Student: The target is the exodeoxyribonuclease 7 small subunit from Gammaproteobacteria: MSDTEHTPSFEASMARLETLVSEMESGSLSIEASLQAFEEGIRLTRQCQQILEQAEQKVKLLTEEKGEILATPFNDPEADA

The starting minibinder is: MSKIEKIYAKLEIIGIINEGLKEARDALKALLALKENGIEITEEEKKEMFEKIKEALKLLFEKLKTIKEIEEEIKKMQ

The two are predicted to dock like this:
């Protein structure tokens, strides 16, 4: 779980989110602190956007190289977004 | 289910989570706008705000978990 590059790992980000949820469940946070927890949560997940983009790109490349996967329909969930 | 179909199913889950997060963010912006205009937020509205934030944080956690699963599925395809 060591992160030396200013970028938290998935595990660190998930552990931080669990902590934030636990603090919210305790009912001890002020409105301001709760909003800061939400903003921090957004920031933690935003850094993962590149992984999603890389995942979509890899799936597209594998589809083009494998050929056989093109016979299986892709259901793109973001077509409804 | 093929490995590509598994990944697309997880991307669909990400889309659903993103819609829930957008709804939570919009609701929180509306409440903040009331406060900034000097309108007192009732105790019931504060409680609802806490619940929305809590739900949003749980959705963010599920989003990260799903992203990790997608990355792992891609590694299996290598």
């Amino acid at each position: 779980m060591s992160d030396t590059e200013h970028t938290p790992s998935f595990e660190a980000s998930m552990a931080r989110l669990e902590t934030l949820v636990s603090e919210m469940e305790s009912g001890s946070l002020s409105i301001e602190a709760s909003l800061q927890a939400f903003e921090e949560g957004i920031r933690l997940t935003r850094q993962c956007q590149q992984i999603l983009e890389q995942a979509e790109q890899k799936v597209k490349l594998l589809t083009e190289e494998k050929g056989e996967i093109l016979a299986t329909p892709f259901n793109d969930p973001e077509a409804d977004a | 289910m093929s490995k590509i179909e598994k990944i697309y199913a997880k991307l669909e889950i990400i889309g659903i989570i993103n819609e829930g997060l957008k709804e939570a963010r919009d609701a929180l912006k509306a409440l903040l706008a009331l406060k900034e205009n000097g309108i007192e937020i009732t105790e019931e509205e504060k409680k609802e705000m806490f619940e929305k934030i809590k739900e949003a944080l749980k959705l963010l956690f599920e989003k990260l978990k799903t992203i990790k699963e997608i990355e792992e599925e891609i590694k299996k395809m290598q």

Tutor: All structures and binding effects here come from prediction, not laboratory measurement.

Student: Binder I67 touches target F10, C48, I51 and L52. Does I to V at position 67 strengthen binding?

Tutor: No, predicted binding weakens sharply, and no reliable pose emerges. Valine is one carbon smaller, which may loosen packing in this particular design.

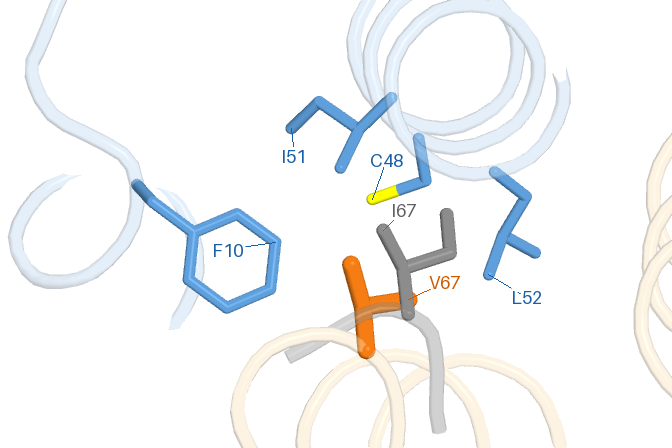
I to V at position 67 beside target F10, C48, I51 and L52, with the old side chain gray, the new orange and target residues blue. Only one of the repeated predictions is pictured each time, with dashes for its possible hydrogen bonds; a bond that most other predictions lack is treated as absent in the text.

Student: Binder L11 touches target E56, and L64 touches target F10, S13, M14, L17, T45 and C48. Does swapping L to F at position 11 and L to M at position 64 tighten binding?

Tutor: Yes, in the model, and this mutant becomes the baseline. M64 keeps those partners, while F11 adds target L52, A55 and F74. The broader ring plausibly helps, though the swaps come together.

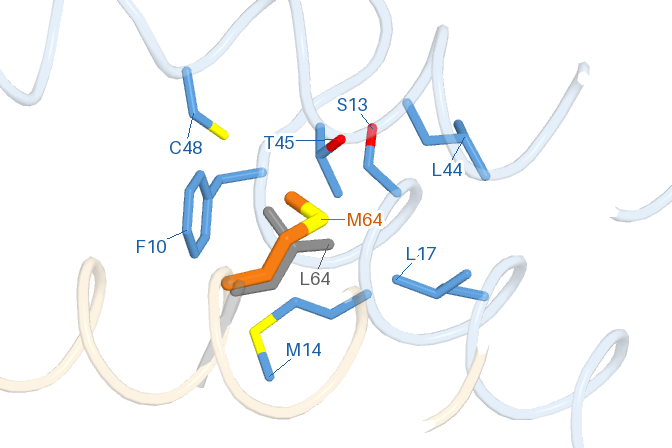
L to M at position 64 among target F10, M14, L17 and C48.

Student: Binder F61 meets target M14, L17 and E18. Does F to L at position 61 lose or gain affinity?

Tutor: It gains predicted affinity and becomes the baseline. Leucine trades target M14 for V21, perhaps fitting more easily than a rigid ring.

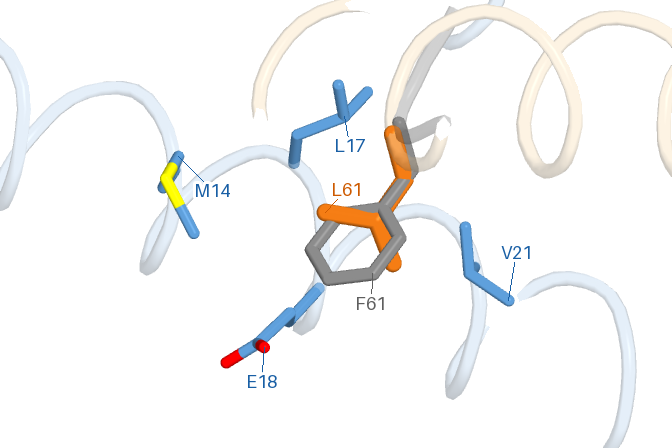
F to L at position 61 near target M14, L17, E18 and V21.

Student: Binder E71 rests against target I51. Does E to D at position 71 disrupt association?

Tutor: Yes, severely in the prediction, leaving no trustworthy pose. The charge is unchanged, so shorter reach or aspartate's poorer helix propensity may be responsible.

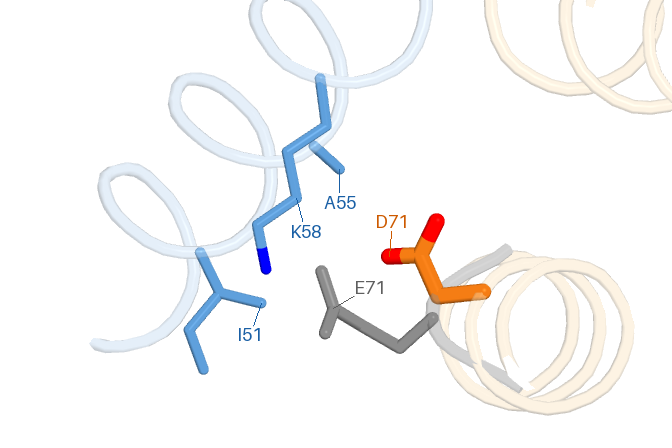
E to D at position 71, overlaid on the earlier pose, near target I51, A55 and K58.

Student: Binder Y8 touches target V59 and hydrogen-bonds to T63; binder L60 touches target L17, G41, I42 and T45. Do Y to K at position 8 and L to N at position 60 reduce affinity?

Tutor: No, predicted affinity seems steady, so the baseline stays. K8 has no lasting partner. N60 keeps target L17 and T45 and hydrogen-bonds to the latter, possibly offsetting lost packing.

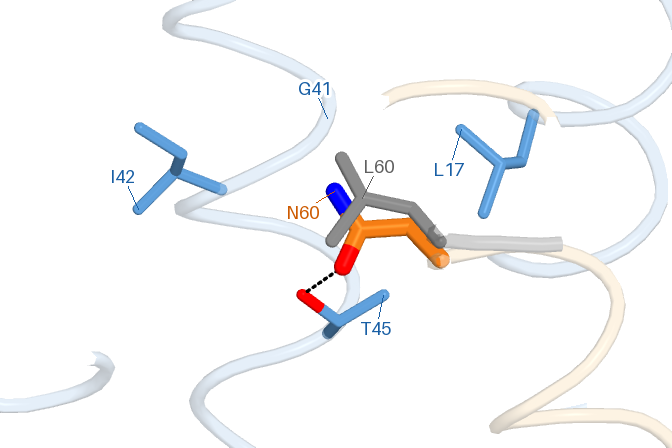
L to N at position 60 near target L17, G41, I42 and T45.

Student: Binder K68 touches target F10 and forms a salt bridge with E11. What's the verdict on K to W at position 68?

Tutor: Neutral: modelled binding is about unchanged. Tryptophan lies against both residues, and a new bridge from binder K65 to target E18 may compensate for the lost one.

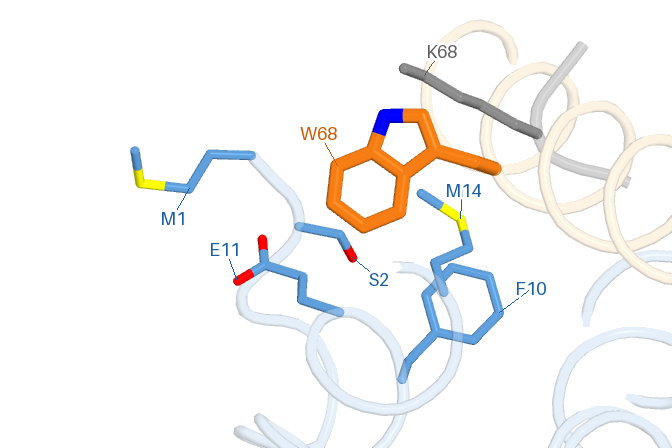
K to W at position 68 near target F10, E11 and M14.

Student: Binder K46 touches target I31. Does K to D at position 46 bring stronger binding?

Tutor: Yes, stronger binding is predicted, giving a new baseline. Aspartate only grazes target I31, and binder Y8 loses its hydrogen bond, so the contacts don't explain the gain.

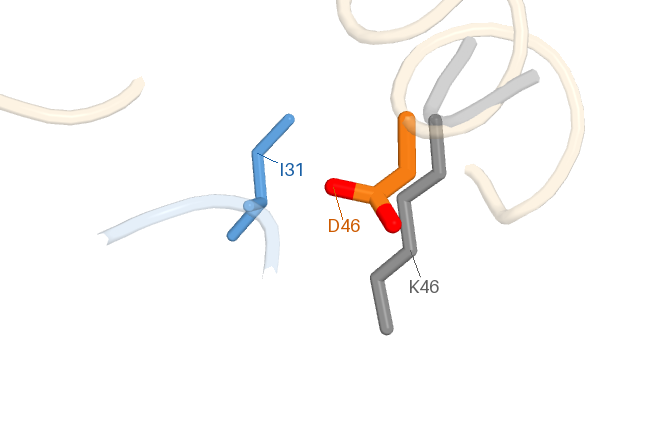
K to D at position 46 beside target I31.

Student: Binder L32 sits against target L35. Does the mutant with L to S at position 32 bind more tightly?

Tutor: No, far less tightly in the model. Small, polar serine loses that contact, suggesting that the hydrophobic pairing matters.

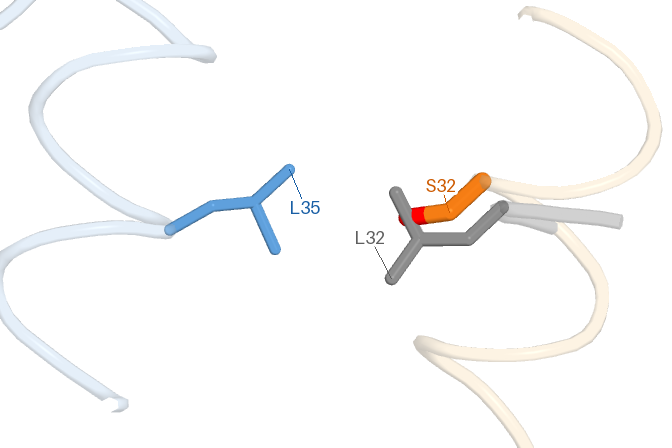
L to S at position 32 beside target L35.

Student: Binder F50 touches target M24, and binder M77 touches target L62. Do F to Y at position 50 and M to K at position 77 lose or gain affinity?

Tutor: They lose predicted affinity. Y50 hydrogen-bonds to target M24's backbone and adds I31 and S34, but K77 lets go of target L62. That lost hydrophobic contact is a possible, unproven cause.

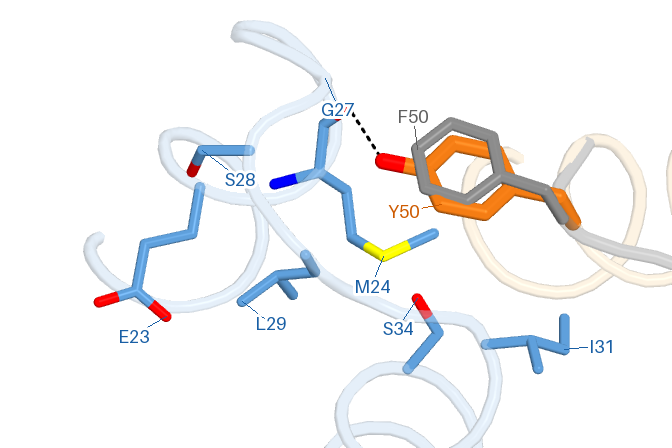
F to Y at position 50 near target M24, I31 and S34.

Student: Binder F11 covers target L52, A55 and E56. Does F to M at position 11 disrupt association?

Tutor: Yes, predicted association weakens. Methionine keeps target A55 and E56 but misses L52, which the ring's breadth probably helps cover.

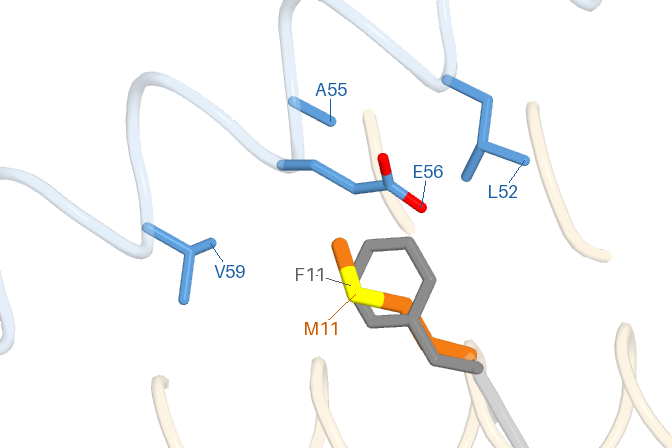
F to M at position 11 near target L52, A55, E56 and V59.

Student: Binder Y8 touches target V59, and binder R25 touches target F38. Do Y to L at position 8 and R to E at position 25 reduce affinity?

Tutor: Yes, computed affinity decreases. L8 hardly reaches target V59, while E25 still meets target F38. Either thinner packing or the reversed charge could be responsible.

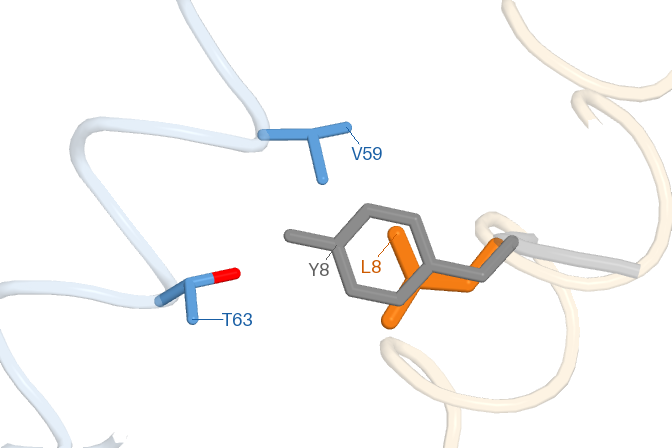
Y to L at position 8 near target V59 and T63.

Student: What's the verdict on F to L at position 11, replacing the ring against target L52, A55 and E56?

Tutor: Unfavorable, with weaker predicted binding. The restored leucine reaches only target E56. This isolated reversal supports phenylalanine's share in the earlier double swap's gain.

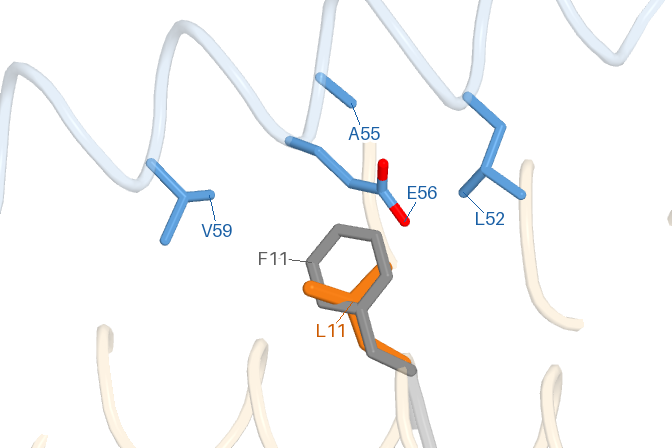
F to L at position 11 near target L52, A55, E56 and V59.

Student: Binder K54 lies against target M24 and E25. Does K to A at position 54 strengthen binding?

Tutor: No, predicted binding roughly matches the baseline. Alanine keeps only target M24, so the long charged chain seems dispensable.

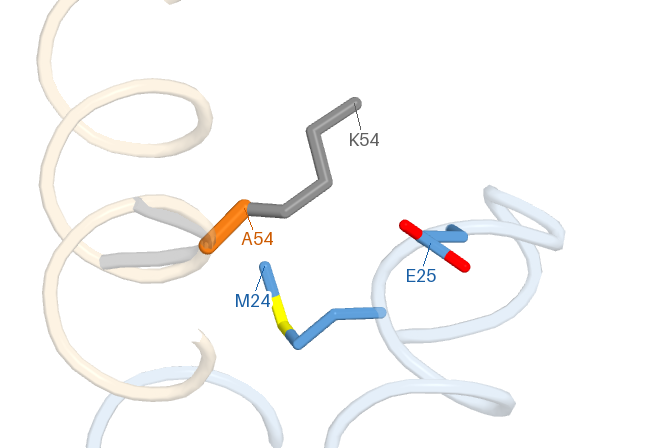
K to A at position 54 near target M24 and E25.

Student: Back to binder F11, against target L52, A55 and E56. Does F to T at position 11 tighten binding?

Tutor: No, modelled binding is much weaker. Threonine holds no stable target contact, probably being too short and polar for this patch.

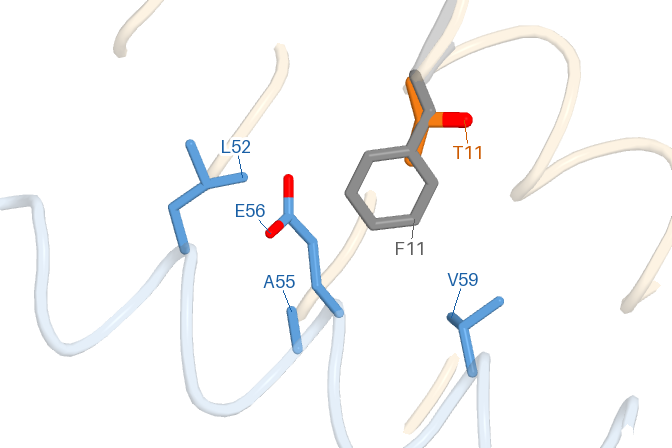
F to T at position 11 near target L52, A55, E56 and V59.

Student: Binder L61 touches target L17, E18 and V21. Does L to K at position 61 lose or gain affinity?

Tutor: Neither, by prediction. Lysine keeps target V21 and forms a salt bridge with target E25, perhaps replacing lost packing. The pose also changes, which complicates the comparison.

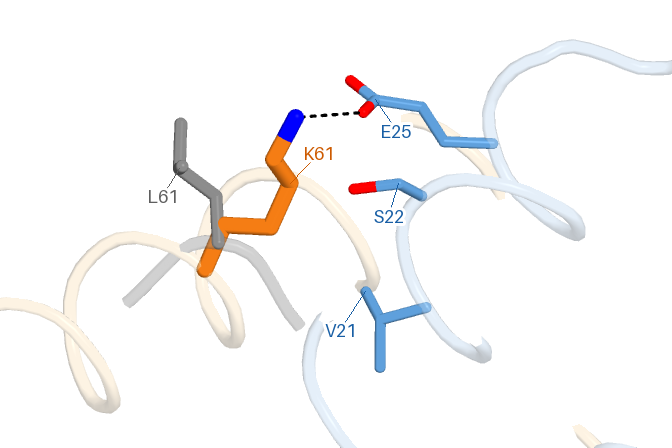
L to K at position 61, with the old binder overlaid on the new pose, near target V21, S22 and E25.

Student: Binder Y8 touches target V59, F11 touches target L52, A55 and E56, and F50 touches target M24. Do Y to K at position 8, F to L at position 11 and F to K at position 50 disrupt association?

Tutor: Yes, predicted association weakens. K8 only brushes target V59, and L11 misses target L52. K50 hydrogen-bonds to target L29's backbone and touches S30 and I31. The position 11 swap hurts alone, making it a likely contributor.

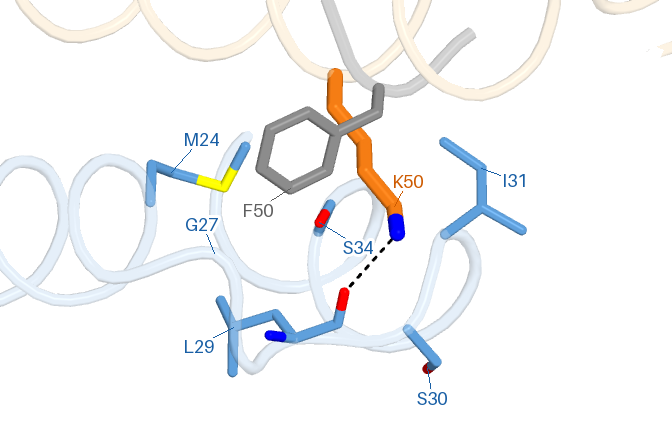
F to K at position 50 near target M24, L29, S30 and I31.

Student: Binder I7 touches target V59, and I53 touches target M24, S34 and L35. Do I to H at position 7 and I to F at position 53 reduce affinity?

Tutor: Yes, computed affinity falls steeply, with no dependable pose. Phenylalanine may crowd its site, or histidine may suit a hydrophobic partner poorly.

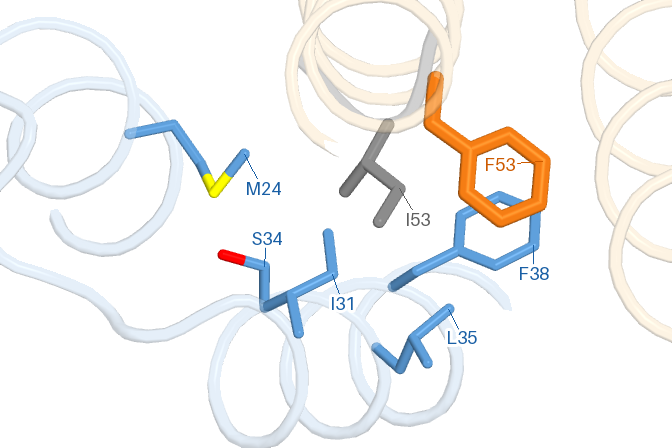
I to F at position 53, overlaid on the earlier pose, near target M24, S34, L35 and F38.

Student: Binder F50 touches target M24, A56 touches target F38, and I67 touches target F10, C48 and L52. What's the verdict on F to K at position 50, A to I at position 56 and I to V at position 67?

Tutor: Favorable: predicted binding improves, making this the baseline. K50 again bonds to target L29's backbone, I56 offers target F38 more hydrophobic surface, and V67 adds target I51. No swap earns sole credit, but valine's earlier setback evidently depends on context.

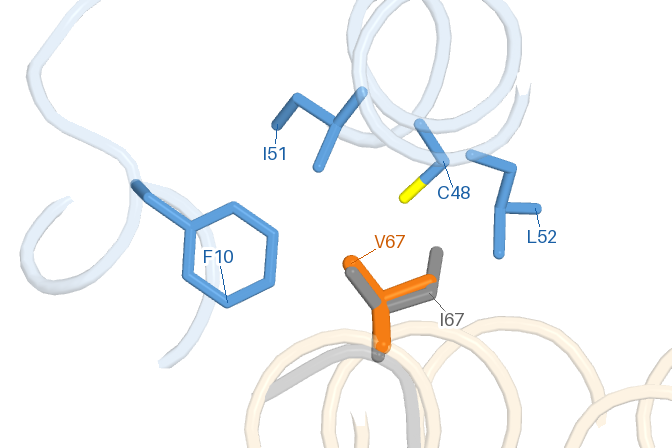
I to V at position 67 among target F10, C48, I51 and L52.

Student: Which design is best overall?

Tutor: This last mutant, predicted to bind far better than the start: MSKIEKIYAKFEIIGIINEGLKEARDALKALLALKENGIEITEEEDKEMKEKIKEILKLLLEKMKTVKEIEEEIKKMQ

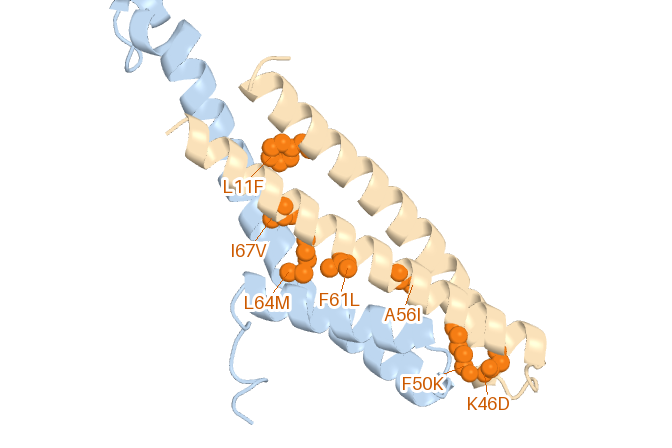
The final complex, with the target pale blue, the binder pale orange and changed side chains as orange spheres.

Student: What does this target want from a binder?

Tutor: The predictions favor an extended hydrophobic face. On the binder's first helix, that means phenylalanine at 11 covering target L52 and A55, and leucine at 32 against target L35. On the second, the best design uses aliphatic chains at 53, 56, 57, 60, 61 and 67, plus methionine at 64, along the target surface that includes F10, L17, M24, F38 and C48.

Polar residues suit the edges: binder D46, K50 by the target's loop, and K35 and K58 pairing with target E32 and E25. Binder positions 54 and 68 tolerate the swaps tried.

The predictions disfavor smaller side chains at 11, serine at 32, aspartate at 71, and histidine at 7 combined with phenylalanine at 53. Valine at 67 is favored only alongside other changes.